Redesigning an antibody against a DUF2283 protein

The target was a bacterial DUF2283 domain-containing protein: MRLSYHADTDSLYIHLVERPGTEAQEVAPGIVVDFDDSGKPVGIDIDHAQSVLDLTTLEAESLPLKVSTA

The starting antibody Fv, numbered sequentially along each chain, was: VH: EVQLVESGAEVKKPGASVKVSCKASGYTLTKYAIHWVRQAPGQRLEWMGWIKFKTGRTKYSQKFQDRVTITRDTSASTAYMELSSLRSEDTAIYYCARMDITIEYEDGTVTKTYKDYWGQGTLVTVSS VL: QSALTQPASVSGSPGQSITISCTGTSSDIGGYNFVSWFQQHPGKAPKLMLYDVSKRPSGVSSRFSGSKSGNTASLTISGLQAEDEADYYCSSLAPGTGLVFGGGTKLTVL

Predicted starting complex, target first:
Amino acid sequence: MRLSYHADTDSLYIHLVERPGTEAQEVAPGIVVDFDDSGKPVGIDIDHAQSVLDLTTLEAESLPLKVSTA
Amino acid sequence: EVQLVESGAEVKKPGASVKVSCKASGYTLTKYAIHWVRQAPGQRLEWMGWIKFKTGRTKYSQKFQDRVTITRDTSASTAYMELSSLRSEDTAIYYCARMDITIEYEDGTVTKTYKDYWGQGTLVTVSS
Amino acid sequence: QSALTQPASVSGSPGQSITISCTGTSSDIGGYNFVSWFQQHPGKAPKLMLYDVSKRPSGVSSRFSGSKSGNTASLTISGLQAEDEADYYCSSLAPGTGLVFGGGTKLTVL
């Protein structure tokens, strides 16, 4: 999972998977979900990110991912 | 690669409107904004506004907000800038641009990236 | 302040170093590191030389460096060359508010 903050628009994009999206739907004001051709979500775009999100920290807990333990 | 191609030069009279187009080639369903920047002969760059291509959300410069309208056609991959009530001082080259400054978080790593693409510029001449 | 302040012109001889200042406010240059510098030759679109105060895009010479102190950003060009003669613009971004450009500085290489 990858997060991209776009400073020019103050938007946060959450890349759920690294596949291209072909359709987008606004599921709430300022929140858009991108979908692939199969209707599966590939990303989430959040507008006005500084006012609706806490961007001062990022925490992930209990994810079943392979963590680099360096 | 992203390319931005603008419409051709325009000659207008004072009081008219002009609409400049900017066709983007590249990946669809973009999460990026198209910016409009103008430059009068021998003068500084002036930011006019941006449109977020996916949603159509806009932000306008305070100087231009009463006269500028920025739109897009997602099916044509094209953004438009329309400036109304033209005056001689609006004579300028009008650029569309993608000026994307991103901070990416991936796998415990923070990376700052910058992508900058400019159209070729559209000369708009306003004369009596 | 709707524009960043730059000197109207600077000059230097080949091989010298010069510095161009860009002064804003605590709401732009002082508050964020989204500061960029553009080079523009006559009749050409602007070219990005520095971003994030001091970072160089691929293909930009290490002779171009940048810094920031308080509300003032600086572009330094070392080892001046004839092709460096151009107009230079700073820009600043506060997220979601749009870009602010400086008035531009004409660099003359004597």
């Amino acid at each position: 999972m990858r997060l991209s903050y776009h400073a020019d628009t103050d938007s946060l994009y959450i890349h759920l998977v690294e596949r291209p999206g072909t359709e987008a739907q606004e599921v709430a004001p300022g929140i858009v979900v991108d979908f692939d051709d199969s209707g599966k979500p590939v990303g989430i775009d959040i507008d006005h990110a500084q006012s609706v999100l806490d961007l001062t920290t990022l925490e992930a807990e209990s994810l079943p991912l392979k963590v680099s333990t360096a | 690669e992203v390319q931005l191609v603008e419409s051709g030069a325009e000659v207008k009279k004072p009081g008219a409107s002009v609409k400049v187009s900017c066709k983007a080639s590249g990946y669809t369903l973009t999460k990026y904004a198209i910016h409009w920047v103008r430059q009068a002969p021998g003068q500084r760059l002036e930011w006019m506004g941006w449109i977020k291509f996916k949603t159509g959300r806009t932000k306008y410069s305070q100087k231009f907000q009463d006269r500028v309208t920025i739109t897009r056609d997602t099916s044509a991959s094209t953004a438009y800038m329309e400036l109304s009530s033209l005056r001689s001082e609006d004579t300028a080259i009008y650029y569309c641009a993608r000026m994307d400054i991103t901070i990416e978080y991936e796998d415990g790593t923070v990376t700052k990236t910058y992508k900058d693409y400019w159209g070729q510029g559209t000369l708009v001449t306003v004369s009596s | 302040q709707s524009a960043l302040t730059q000197p109207a012109s600077v000059s230097g001889s080949p091989g010298q170093s010069i510095t161009i200042s860009c002064t804003g406010t605590s709401s732009d240059i002082g508050g964020y590191n989204f500061v960029s510098w553009f080079q523009q030759h006559p009749g050409k679109a602007p070219k990005l030389m520095l971003y994030d105060v001091s970072k160089r895009p691929s293909g930009v010479s290490s002779r171009f460096s940048g810094s920031k102190s308080g509300n003032t950003a600086s572009l330094t060009i070392s080892g001046l060359q004839a092709e460096d003669e151009a107009d230079y613009y700073c820009s600043s971004l506060a997220p979601g508010t749009g870009l602010v450009f400086g008035g531009g500085t004409k660099l003359t290489v004597l």

All structures and binding outcomes here came from prediction, and none was measured.

The first variant combined VH K52L, VH D100N and VL P95E. K52 had hydrogen-bonded to target S11 and formed salt bridges with target D45 and D47, D100 had sat near the like-charged target D8, and P95 had rested against target D10. Predicted binding was sharply reduced. No reliable complex emerged, so the cause was uncertain, though removing a positive charge from between two aspartates was a plausible contributor.

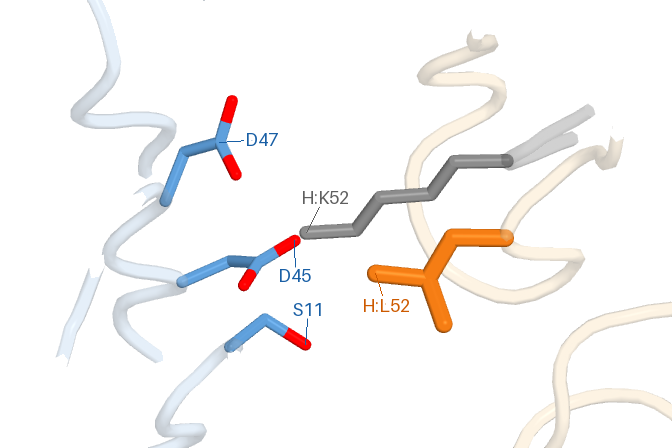
VH K52L is shown with target S11, D45 and D47, the old side chain in gray, the new in orange and the target residues in blue. Only one of the repeated predictions is pictured each time, with dashes for its possible hydrogen bonds; some don't hold up in repeat predictions, and the text doesn't count them.

Next, the starting design received VH K54R, VL Y32N and VL L99Y. K54 had leaned on target A24 and V32, Y32 had grazed target Q50, and L99 had made no lasting contact. The modelled interface improved, making this variant the incumbent. R54 formed salt bridges with target D34 and D45, and VL G96 gained a backbone hydrogen bond to target D8. Neither new VL residue engaged the target steadily, so charge pairing was a likely, though not isolated, explanation.

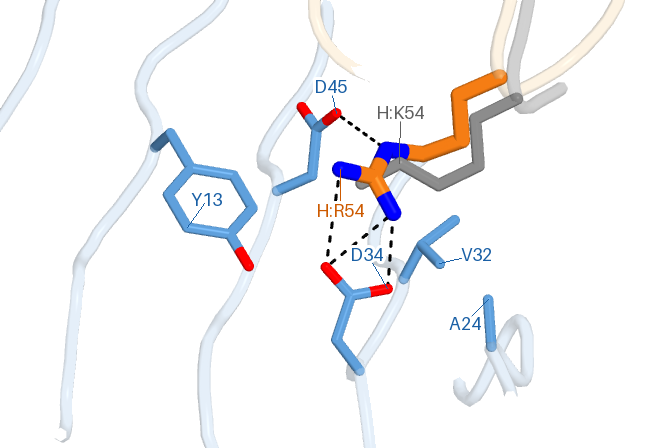
VH K54R is shown with target Y13, A24, V32, D34 and D45.

VH T102I, E104T and Y105F all fell in CDR-H3. T102 had skimmed target S4 through H6, E104 had bonded to target R2 and S4, and Y105 had lain against target L3 and L58. Predicted binding was essentially unchanged, and the incumbent stayed. I102 met target H6, T104 lost the salt bridge but kept the S4 hydrogen bond, and F105 retained a backbone bond to L3. Small gains and losses may have cancelled.

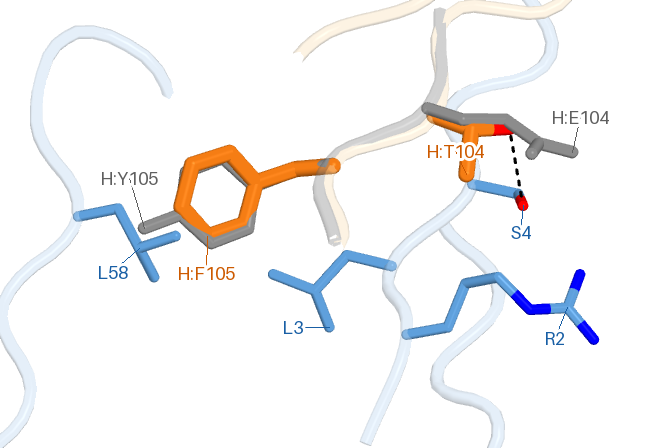
VH Y105F and E104T appear beside target R2, L3, S4 and L58.

In the same loop came VH I101V, I103V and E104F. The isoleucines had held target A7 and Y5 through packing and backbone hydrogen bonds, while E104 had paired with target R2. The set was predicted to be harmless but was not kept. Both valines preserved the backbone bonds, and F104 lay against target S4. This stretch probably relied more on backbone pairing than on the R2 salt bridge.

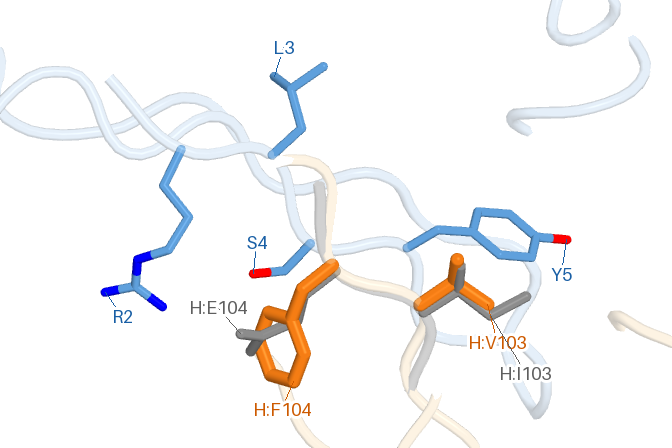
VH I103V and E104F are drawn with target R2, L3, S4 and Y5.

Another variant carried VH Y32R, VH Y105S and VL G96F. Y32 had contacted target H6, Y105 had covered target L3 and L58, and G96 had made backbone hydrogen bonds to target A7 and D8. The modelled interface deteriorated. R32 still reached H6, but S105 kept only its backbone bond and F96 lost steady contact. Serine was probably too small and polar for the two leucines, and phenylalanine may have disturbed a turn suited to glycine.

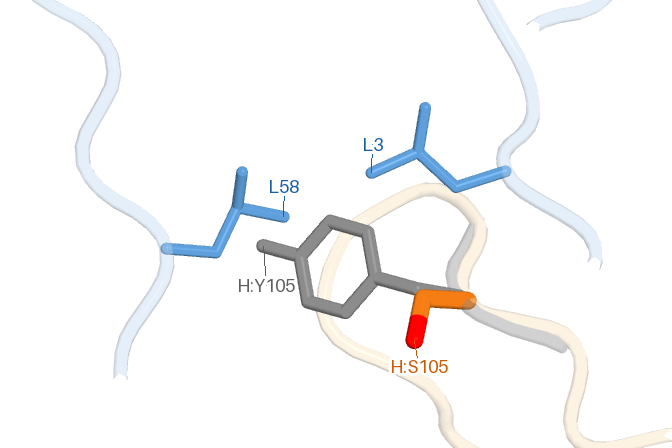
VH Y105S is shown with target L3 and L58.

VH Y32F, VH R57Q and VL F34H followed. Y32 had touched target H6 and F34 target A7, while R57 had formed a salt bridge with target D47 and a hydrogen bond to the backbone of target T9. This variant was predicted to bind more weakly. F32 stayed against H6, but Q57 and H34 made only glancing contacts. The lost bonds, looser packing or missing tyrosine hydroxyl could each have contributed.

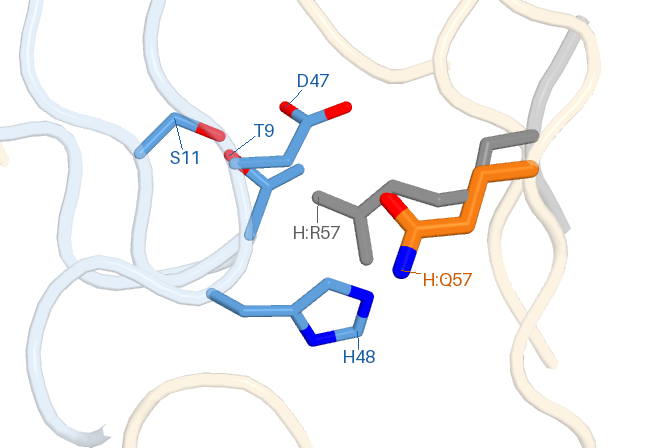
VH R57Q appears with target T9, S11, D47 and H48.

Then came VH K52S, VH D100N and VL T97L. In the incumbent, K52 bonded to target S11, D45 and D47, D100 hydrogen-bonded to target H6, and T97 brushed target D8. The changes were predicted to impair binding severely, and the antibody could not be placed with confidence. As in the first variant, both VH 52 and VH 100 had lost their charges, suggesting that at least one of the original residues was important.

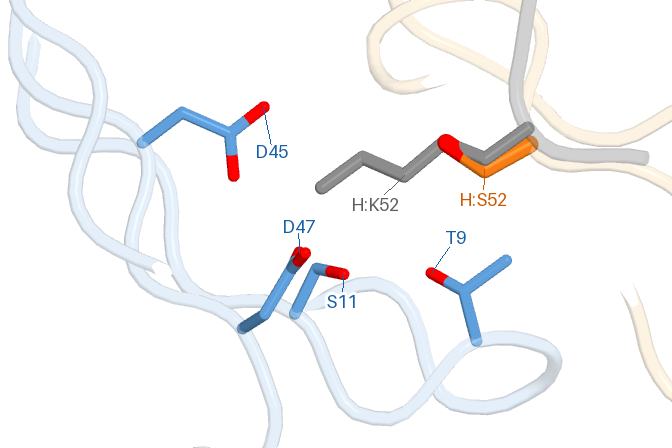
VH K52S is overlaid on the incumbent's pose with target T9, S11, D45 and D47.

VH R57W, VH T102M and VL P95I were tried together. R57 had bonded to target T9 and D47, T102 had skimmed target S4 through H6, and P95 had lightly touched target Y5, A7, D10 and Q50. Predicted binding was reduced. All three replacements found packing partners, with W57 spreading over target G30, V32, D45 and D47. However, VH K52 lost its D47 salt bridge and VL G96 its backbone bonds, so the added bulk apparently came at the expense of polar contacts.

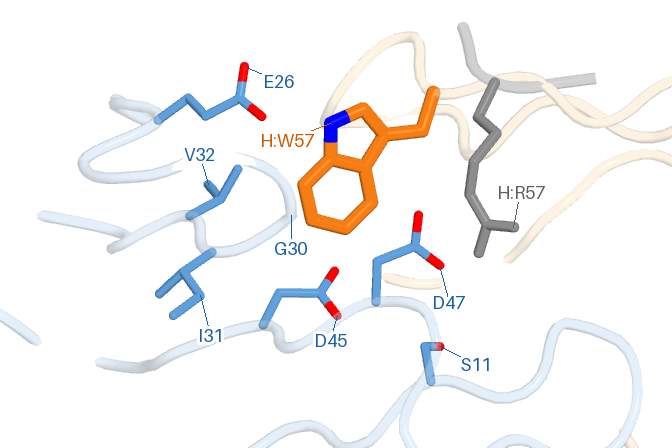
VH R57W is shown among target S11, E26, G30, I31, V32, D45 and D47.

The next changes were VH Y105M, VL F34A and VL T97M. Y105 had rested on target L3 and L58, F34 had met target A7, and T97 had grazed target D8. The modelled interface held roughly level, leaving the incumbent in place. M105 kept the L3 backbone bond and the L58 contact, while both VL positions disengaged. A flexible hydrophobic side chain seemed sufficient at VH 105, and the VL F34 ring looked dispensable.

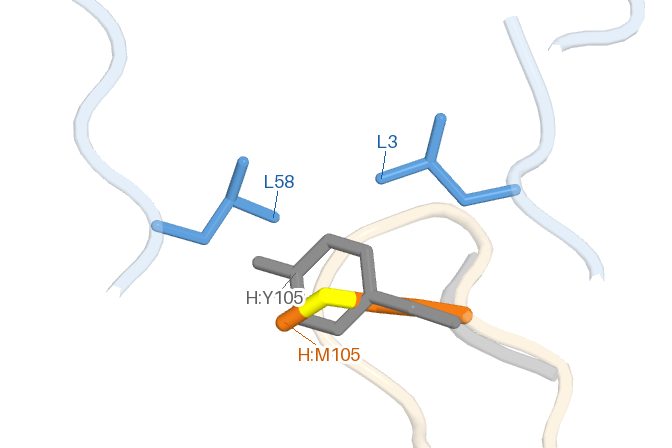
VH Y105M is drawn beside target L3 and L58.

VH K52F, VH D100E and VL G96N altered three hydrogen-bonding positions. K52 had engaged target S11, D45 and D47, D100 target H6, and G96 the backbone of target A7 and D8. The combination was predicted to be harmful. F52 merely leaned on D45, E100 and N96 made faint contacts, and packing by VH Y32 and H35 fell away. An aromatic ring could not replace lysine's salt bridges, which probably explained part of the decline.

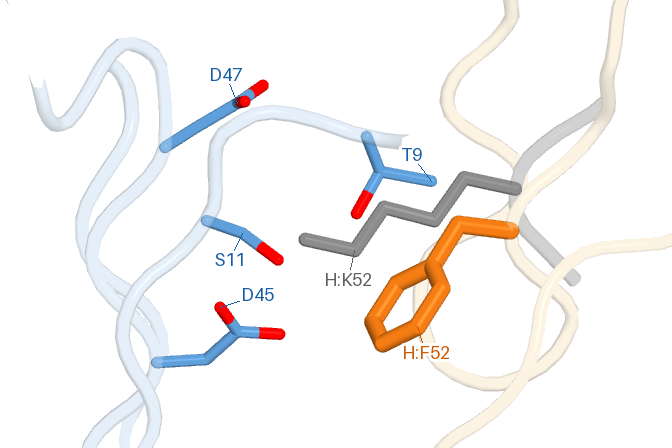
VH K52F appears with target T9, S11, D45 and D47.

Another set comprised VH G56A, M99L and Y105F. G56 had made no stable contact, M99 had just reached target D8, and Y105 had sat against target L3 and L58. This variant was predicted to bind more tightly and became the incumbent. The contacts did not explain why: A56 and L99 behaved like their predecessors, and F105 kept the L3 backbone bond and L58 packing.

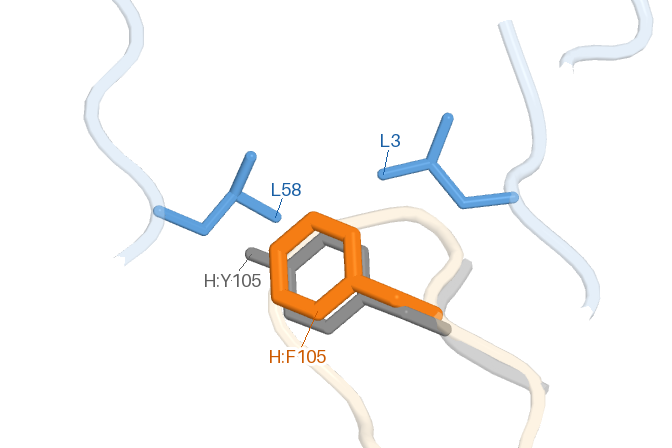
VH Y105F is shown with target L3 and L58.

Onto that background went VH Y32F, VL F34H and VL P95W. Y32 had contacted target H6, F34 had met target A7, and P95 had brushed several target residues, including Y5 and Q50. The modelled interface deteriorated. Although W95 settled against Y5 and Q50, H34 scarcely reached A7 and VH D100 lost its hydrogen bond to H6. Y32F and F34H had now shared two weaker variants, casting suspicion on the pair without separating them.

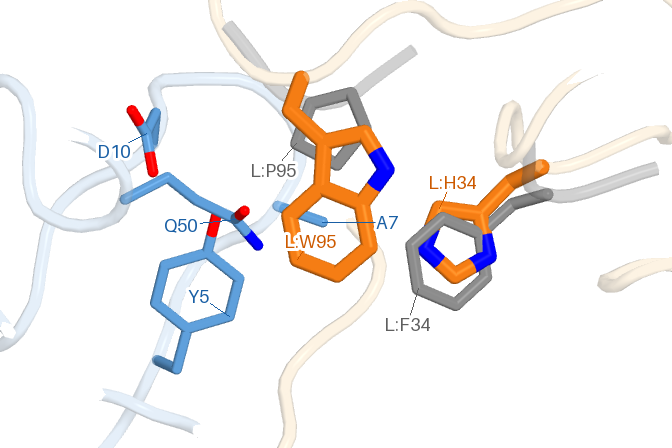
VL P95W and F34H are drawn with target Y5, A7, D10 and Q50.

VH R54K, T102I and Y114M came next. R54 had touched target Y13 and V32 and paired with target D34 and D45, T102 had skimmed target S4 through H6, and Y114 had lacked a steady partner. Predicted binding was improved, and this variant took over as incumbent. K54 kept both salt bridges, so either basic residue evidently served there. I102 packed against H6, and VH F105 against target L3. Better packing may have helped, though T102I had also appeared in a neutral variant.

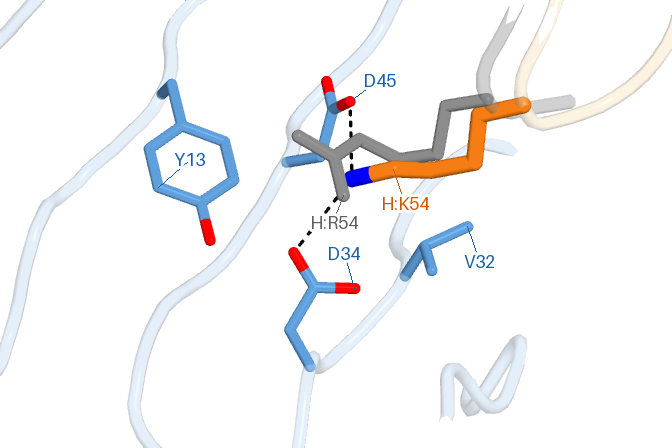
VH R54K appears with target Y13, V32, D34 and D45.

A further variant combined VH R57T, L99I and E106Y. R57 had bonded to target T9, S11 and D47, L99 had grazed target D8, and E106 had lain against target R2, near the like-charged target E18. Predicted binding was about the same, and the incumbent remained. T57 gave up the arginine's bonds, while Y106 still met R2. Either R57 mattered less than its contacts implied, or relieving the repulsion with E18 offset its loss.

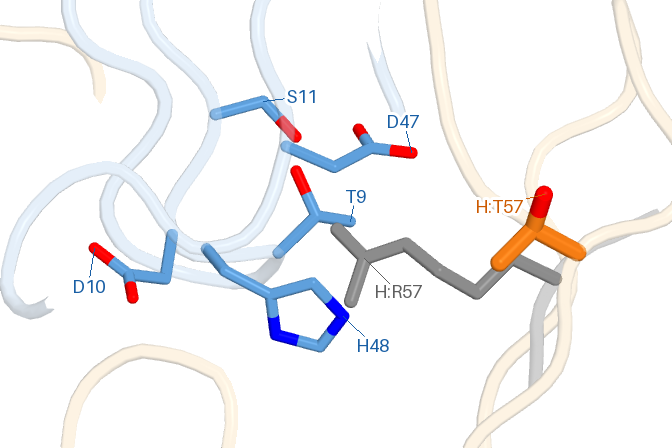
VH R57T is shown with target T9, D10, S11, D47 and H48.

VH Y32R, VH T55A and VL Y99F were also tried. Y32 had rested on target H6, T55 had lightly touched target V32 and D47, and Y99 had brushed target D8. Together they were predicted to impair binding. R32 still contacted H6, but VH K54 lost its salt bridge to target D45 and VH F105 its packing against target L3, suggesting a shift beyond the changed sites.

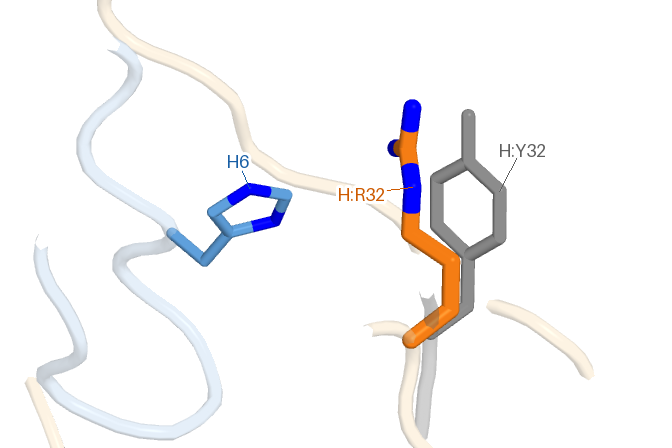
VH Y32R is drawn beside target H6.

The best design overall was the incumbent established by VH R54K, T102I and Y114M: VH: EVQLVESGAEVKKPGASVKVSCKASGYTLTKYAIHWVRQAPGQRLEWMGWIKFKTARTKYSQKFQDRVTITRDTSASTAYMELSSLRSEDTAIYYCARLDIIIEFEDGTVTKTMKDYWGQGTLVTVSS VL: QSALTQPASVSGSPGQSITISCTGTSSDIGGNNFVSWFQQHPGKAPKLMLYDVSKRPSGVSSRFSGSKSGNTASLTISGLQAEDEADYYCSSLAPGTGYVFGGGTKLTVL

It carried VH G56A, M99L, T102I, Y105F and Y114M plus VL Y32N and L99Y, with VH 54 back at lysine. Its interface was modelled with confidence, and it was predicted to bind far more tightly than the start.

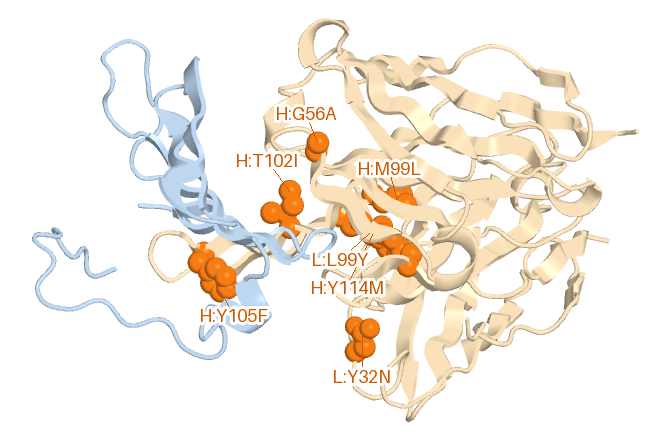
The whole final complex is shown with the target in pale blue, the antibody in pale orange and side chains that differ from the start as orange spheres.

The predictions favored positive charge in CDR-H2 facing target D34, D45 and D47: lysine at VH 52, lysine or arginine at VH 54 and, less strictly, arginine at VH 57. They also favored backbone pairing of VH 101, 103 and 105 with target A7, Y5 and L3, with hydrophobic side chains at those positions and a sizeable one at VH 105 to reach target L58. In the best design, VH Y32 and I102 met target H6, while VH H35, VH W50, VL L93 and VL G96 held the target loop around D8.

The things to avoid, all inferred from combined changes, were replacing VH K52 and D100 together, shrinking VH 105 to serine, and substituting VH Y32, VL P95 or VL G96. Extra bulk was disfavored where it came with the loss of neighbouring salt bridges and backbone hydrogen bonds.